# Shaping a nanobody against ferrous iron transport protein A

An arginine stands out at this site, sitting in a loop just past a β-strand rich in aliphatic side chains, with helical leucines nearby. The target is ferrous iron transport protein A from Bacillota, and the binder is a 126-residue nanobody, numbered sequentially along its chain. All structures and binding effects here come from computation, with nothing measured.

Target: MQSLQIPLSKLEKGESGKVRQLNISSDLRRRLLDLGCIEGTLITYLQASPANDPIAYRIRGSVLALRKDVSDQIFIVKEESL

Starting nanobody: QVQLVESGGGLVQAGDSLRLSCAASGRTSSLFAMAWFRQAPGKEREFVAAIFLNIPLTYYADSVRGRFTISKDNAKNTVNLRMNSLKSEDTAIYYCAAAENAAFVDAPYAGDYNYWGQGTQVTVSS

The two are predicted to dock like this:
Amino acid sequence: MQSLQIPLSKLEKGESGKVRQLNISSDLRRRLLDLGCIEGTLITYLQASPANDPIAYRIRGSVLALRKDVSDQIFIVKEESL
Amino acid sequence: QVQLVESGGGLVQAGDSLRLSCAASGRTSSLFAMAWFRQAPGKEREFVAAIFLNIPLTYYADSVRGRFTISKDNAKNTVNLRMNSLKSEDTAIYYCAAAENAAFVDAPYAGDYNYWGQGTQVTVSS
Repeated sequence: MQSLQIPLSKLEKGESGKVRQLNISSDLRRRLLDLGCIEGTLITYLQASPANDPIAYRIRGSVLALRKDVSDQIFIVKEESL
Repeated sequence: QVQLVESGGGLVQAGDSLRLSCAASGRTSSLFAMAWFRQAPGKEREFVAAIFLNIPLTYYADSVRGRFTISKDNAKNTVNLRMNSLKSEDTAIYYCAAAENAAFVDAPYAGDYNYWGQGTQVTVSS
């Protein structure tokens, strides 16, 4: 049974997901990999800006505001909350 | 189109406290994050602390965690850095920086900040 992958942009307030793949340009991909954004890395939705784009996420120890055109290209499997 | 003005620097003794302020003016509605960086003589500029303006989230360099506190006031366009238990290694020019909405903003990465202040000197004597 395959885990369903969704774009990070589909993650909602209060949710987290684990990275499955990065379908991103080489420059931006390298920056994300340097942050430790690799398969299995937990990303947590933190908060949207007033304009609903960008949205802030926690990635390993970093807090990043990502625009939708970037978060559309990061694929995750949602985690269960406890 | 955004100007940043730092204030509050000065000469203090080791163990003292100091409060820096950074006021943003101009087209500030596009700002998403503000941060403090510092540069000691002969060293590379280093990250100190950051705060997202619309999110109650702060981020600190390990060297200052527990001693420094970044905060925003009611205007949201002014951030403060309260520096407690100052050490001689905290001597530096402190720069305020601000980031606009972009593809992404990595809080400690200086290259993501669009606007910079002139800096304010903090000198900690032993």

Each variant is made from the running best and compared with it. All mutations are in the binder.

## Variant 1

F52L+D112Y is predicted to loosen the binder's hold. It shrinks an aromatic in CDR2 and removes a charge from CDR3. Neither the start nor the variant docks convincingly, so contacts offer no explanation.

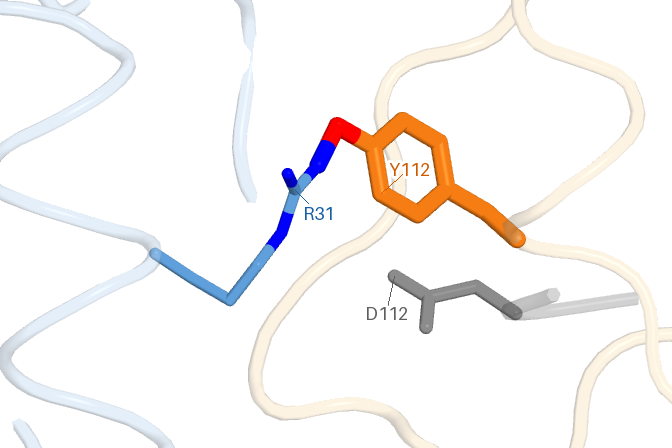
D112Y near target R31, with the old side chain gray, the new one orange and target residues blue. Only one of the repeated predictions is pictured each time, with dashes for its possible hydrogen bonds; only those that persist from model to model count as bonds in the text.

## Variant 2

If you make A103P+F104L, predicted binding goes down. Proline restricts the CDR3 backbone and leucine replaces a flat ring, but there is still no reliable pose to interpret.

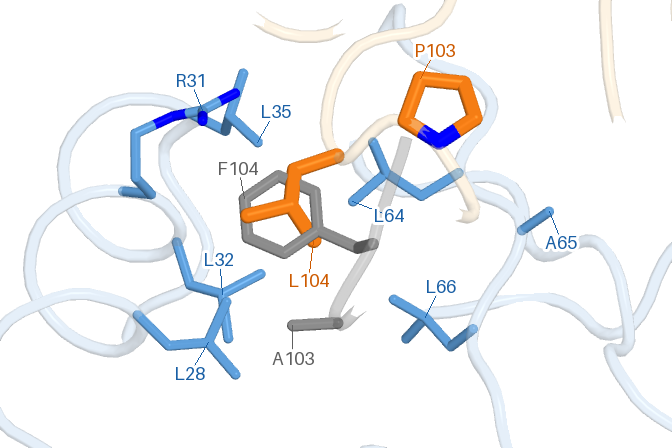
A103P+F104L near target L28, L32 and L66, with the old binder overlaid on the new pose.

## Variant 3

F52Y+V105G weakens modelled binding. CDR2 gains a hydroxyl and CDR3 a flexible glycine, and the binder's placement remains uncertain.

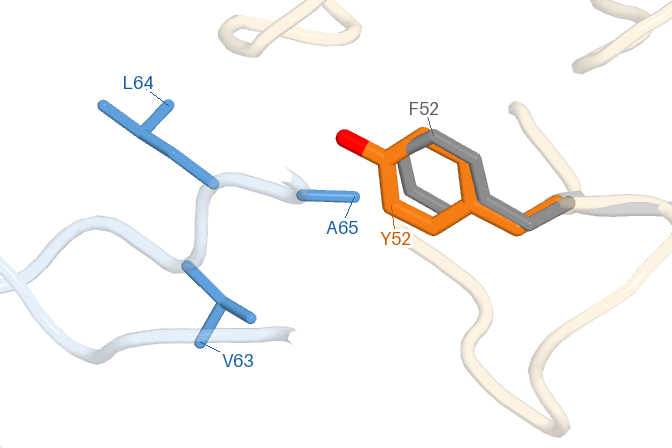
F52Y beside target V63, L64 and A65, with the old binder overlaid on the new pose.

## Variant 4

With N54S+V105D, the expected hold is looser. A polar CDR2 residue shortens and a CDR3 valine becomes an acid, again without a trustworthy interface.

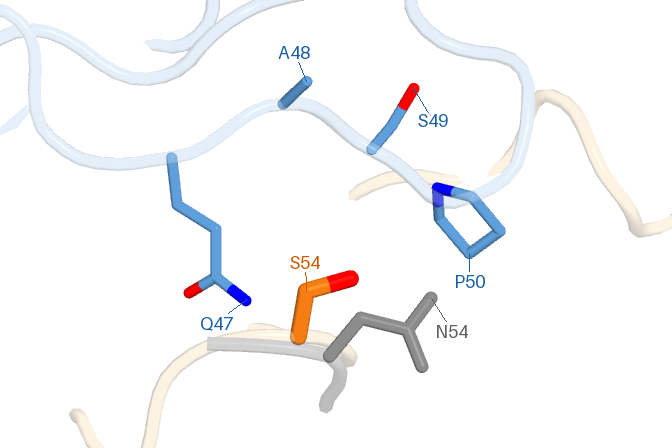
N54S near target Q47, A48, S49 and P50.

## Variant 5

Make F52D+D106N+D112G and computed binding falls. Two acids leave CDR3 and one enters CDR2, but no settled pose shows why that hurts. The start remains the running best.

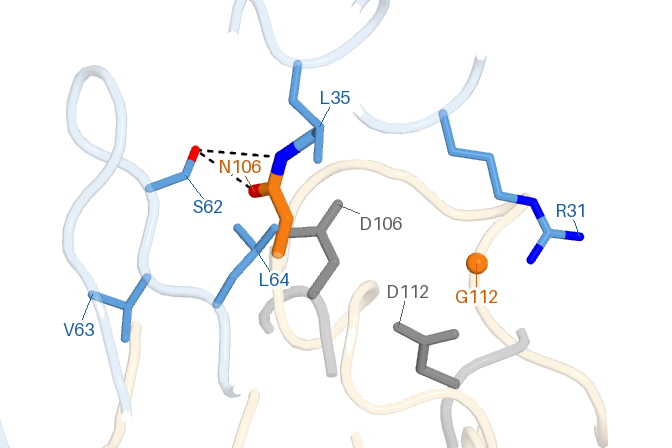
D106N+D112G near target R31, L35 and L64.

## Variant 6

A103P+F104L+P108D greatly improves predicted binding and becomes the running best. A credible pose now appears. Binder P103 rests against target R67, and their backbones hydrogen-bond. Binder L104 nestles among target L28, L32 and L66, a natural setting for an aliphatic side chain.

Only P108D separates this from variant 2, so it makes the difference in this background. Yet D108 merely grazes target S62. I suspect that removing the proline lets CDR3 lie along the target's strand, though we have not seen P108D alone.

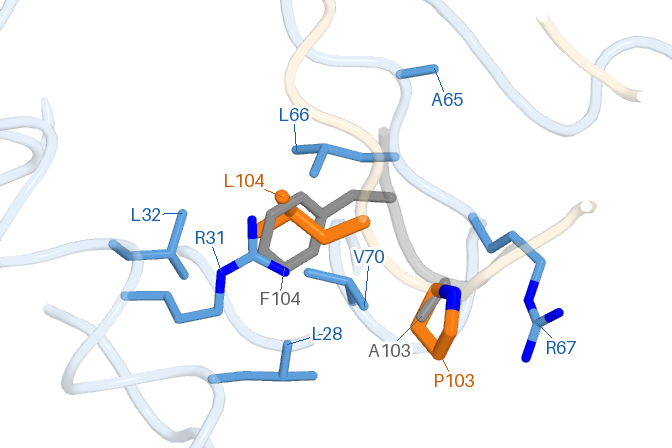
A103P+F104L among target L28, L32, L66 and R67.

## Variant 7

I55S+P56H loosens the modelled grip. In CDR2, binder I55 covers target Q47, A48, S49, P54 and A56, whereas serine reaches only Q47. Histidine gives up the proline's contact with Q47, and binder N101 loses its hydrogen bond to target R67. The lost packing is a plausible cause, but the two mutations cannot be separated.

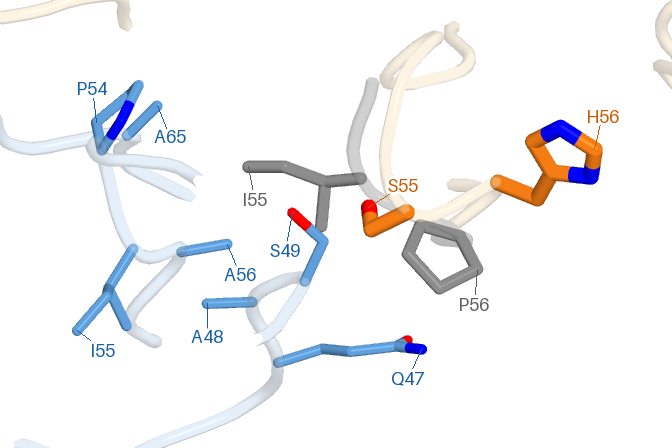
I55S+P56H beside target Q47, A48, S49, P54 and A56.

## Variant 8

If you make F52Y+D108F+Y109R, predicted binding drops sharply. Binder Y52 keeps the phenylalanine's packing on target V63 and A65 and adds a hydrogen bond to the V63 backbone, while F108 leans on target S62. However, binder R109 brings positive charge close to target R31, which the tyrosine only brushed, and binder Y59 loses its hydrogen bond to the backbone of target G61. Repulsion and that lost bond may outweigh the gains.

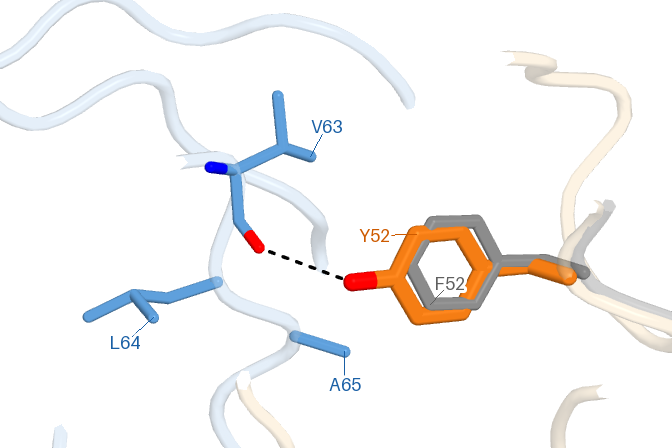
F52Y against target V63, L64 and A65.

## Variant 9

L104E+A107L+D112Y severely weakens computed binding, and the pose is no longer dependable. Glutamate replaces the leucine in the target's leucine cluster, where a charge should be costly. Leucine could crowd the spot where binder A107 packs on target V63 and pairs with its backbone. Tyrosine removes the salt bridge from binder D112 to target R31. Any of these could be responsible.

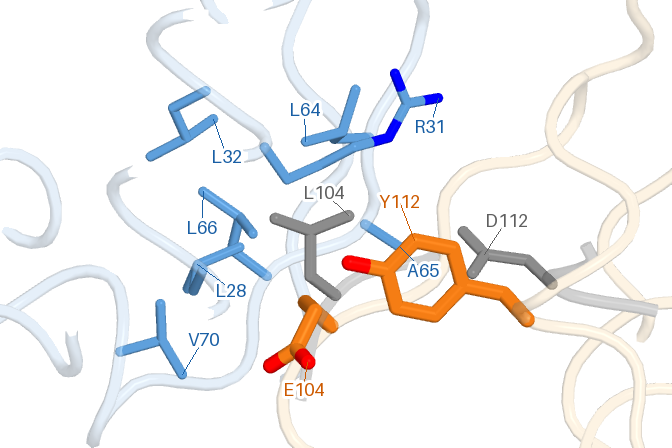
L104E+D112Y near target L28, R31, L32 and L66.

## Variant 10

D106N+N114D tightens the predicted hold and is carried forward. Binder residue 106 lies against target L64 before and after, and a neutral amide may suit that greasy neighbor better than a carboxylate. Residue 114 has no persistent target contact in either form. Binder D108 also gains a hydrogen bond to target S62, but neither mutation can take sole credit.

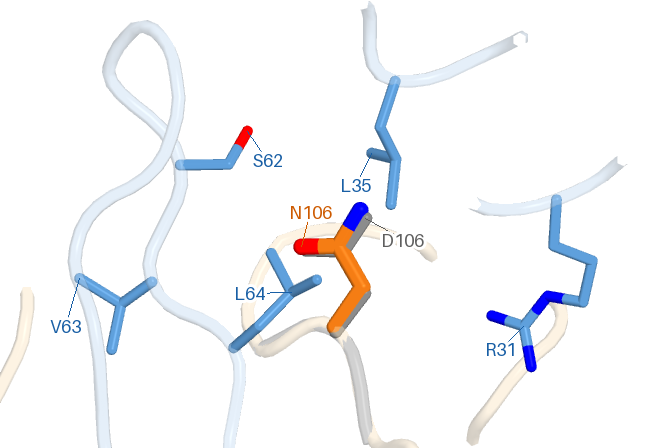
D106N beside target L64, with S62 and V63 nearby.

## Variant 11

Make F52W+Y109R and expected binding goes down. Tryptophan covers the same target residues as phenylalanine, V63 and A65, while arginine loses the tyrosine's light touch on target R31. These small contact changes do not really explain the decline.

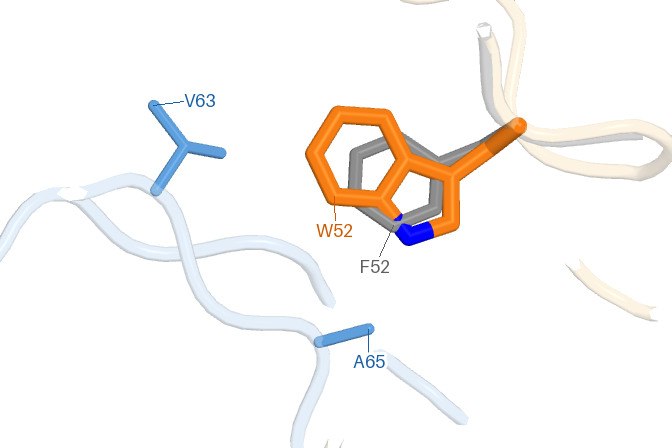
F52W against target V63 and A65.

## Variant 12

F52A+Y59D+D112F greatly weakens modelled binding and leaves the docking uncertain. It removes the binder's F52 ring from target V63 and A65, the Y59 ring that packs on V63 and hydrogen-bonds to the G61 backbone, and the D112 salt bridge to R31. Their combined loss probably undoes the interface.

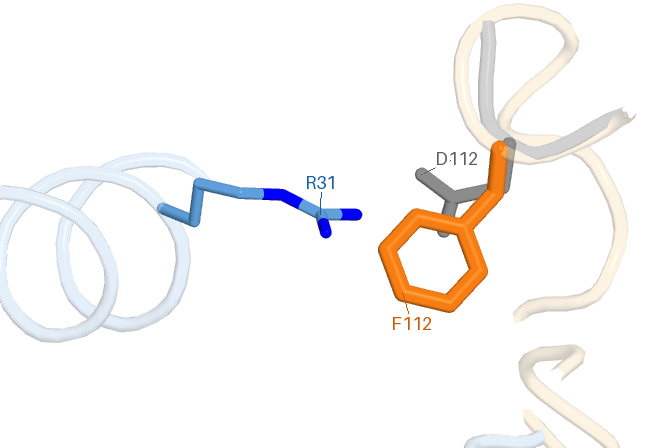
D112F near target R31, with the variant overlaid on the earlier design's pose.

## Variant 13

With P103S+L104I+D108A, the computed hold is looser. Binder S103 keeps the backbone bond to target R67, touches L28 and hydrogen-bonds to D69, but lacks the proline's packing on R67. I104 stays in the leucine cluster, trading target L64 for R31 and V70. A108 loses the hydrogen bond to target S62. The new contacts apparently do not repay the old ones.

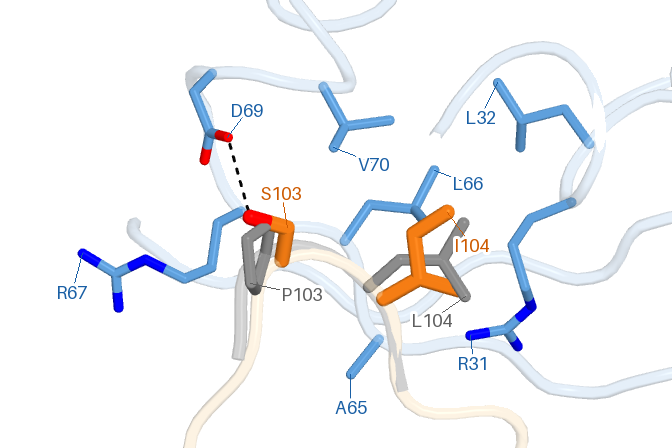
P103S+L104I among target L32, L66, R67, D69 and V70.

## Variant 14

If you make P103I+D108E, predicted binding falls steeply. Binder I103 retains the backbone bond to target R67 but packs against L28 and V70 instead. E108 still hydrogen-bonds to target S62, while binder I55 loses contact with target A56. The contacts change little for so large a drop; perhaps the loop misses the proline's rigidity.

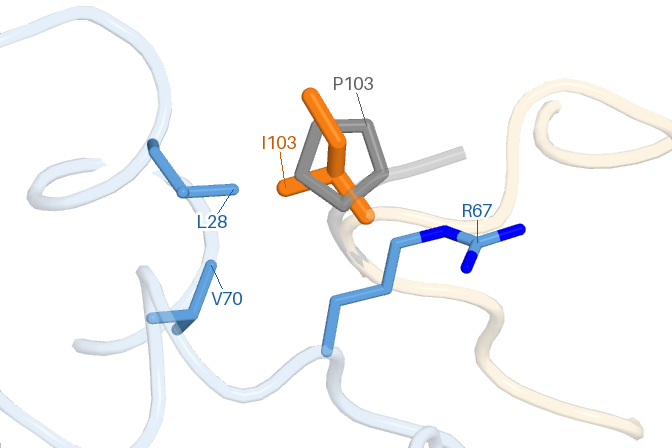
P103I near target L28, R67 and V70.

## Variant 15

P56G+P103G+D108N greatly weakens expected binding. Binder G56 now only skims target Q47, G103 keeps just the backbone bond to R67, and N108 hydrogen-bonds to the G61 backbone instead of S62. There are gains: binder F52 reaches target L64, and binder I55 makes a backbone hydrogen bond to Q47 and meets the target's own I55. Exchanging two prolines for glycines may make the loops too costly to order.

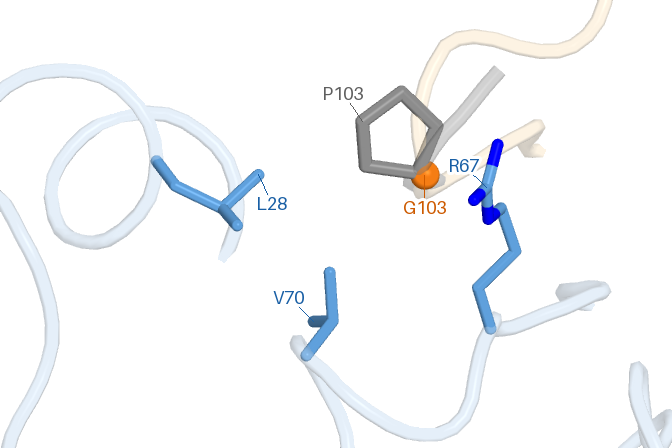
P103G near target L28, R67 and V70.

## Variant 16

F32M+N101D tightens the predicted hold and is kept. In CDR1, methionine preserves the phenylalanine's packing on target P54 but gives up A65. In CDR3, aspartate turns the hydrogen bond to target R67 into a salt bridge, and binder I55 gains contact with target I55. The charge pair is the likeliest benefit, although no variant isolates it.

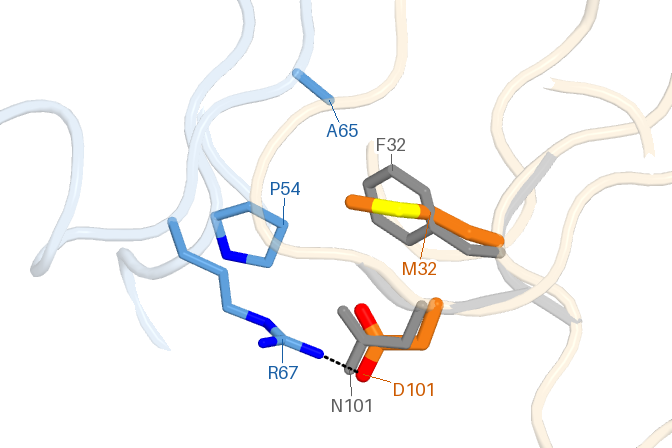
F32M+N101D beside target P54, A65 and R67.

## What this target wants

Variant 16 is the overall best, with a confidently modelled interface and far better predicted binding than the start. It carries F32M+N101D+A103P+F104L+D106N+P108D+N114D.

Final nanobody: QVQLVESGGGLVQAGDSLRLSCAASGRTSSLMAMAWFRQAPGKEREFVAAIFLNIPLTYYADSVRGRFTISKDNAKNTVNLRMNSLKSEDTAIYYCAAAEDAPLVNADYAGDYDYWGQGTQVTVSS

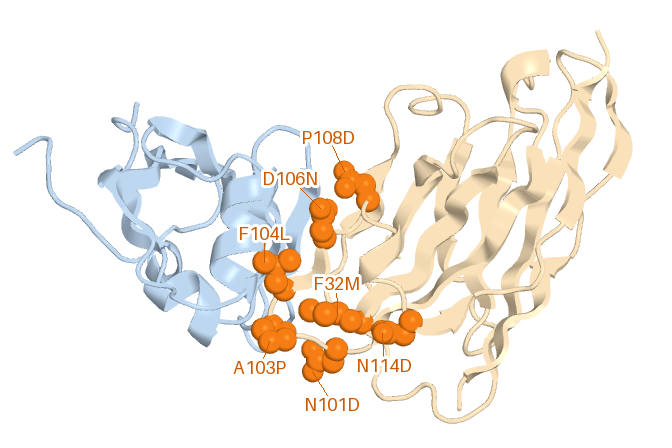
The final complex, with the target pale blue, the binder pale orange and side chains that differ from the start as orange spheres.

The predictions favor a CDR3 that runs along the target's strand, with the backbones of binder P103, V105 and A107 bonded to target R67, A65 and V63. They favor proline at binder 103, leucine at 104 for the leucine cluster, a neutral amide at 106 and a small residue at 107. Binder acids at 101 and 112 complement target R67 and R31, while aspartate at 108 reaches S62.

Around this core, the preferred design has binder F52 and Y59 over target V63, I55, P56 and L57 around target Q47, and M32 against target P54.

The predictions argue against charge at binder 104, arginine at 109, restoring proline at 108, replacing P103, and stripping away the CDR2 packing or the acid at 112. Since these mutations always came in groups, most single-position preferences remain inferences.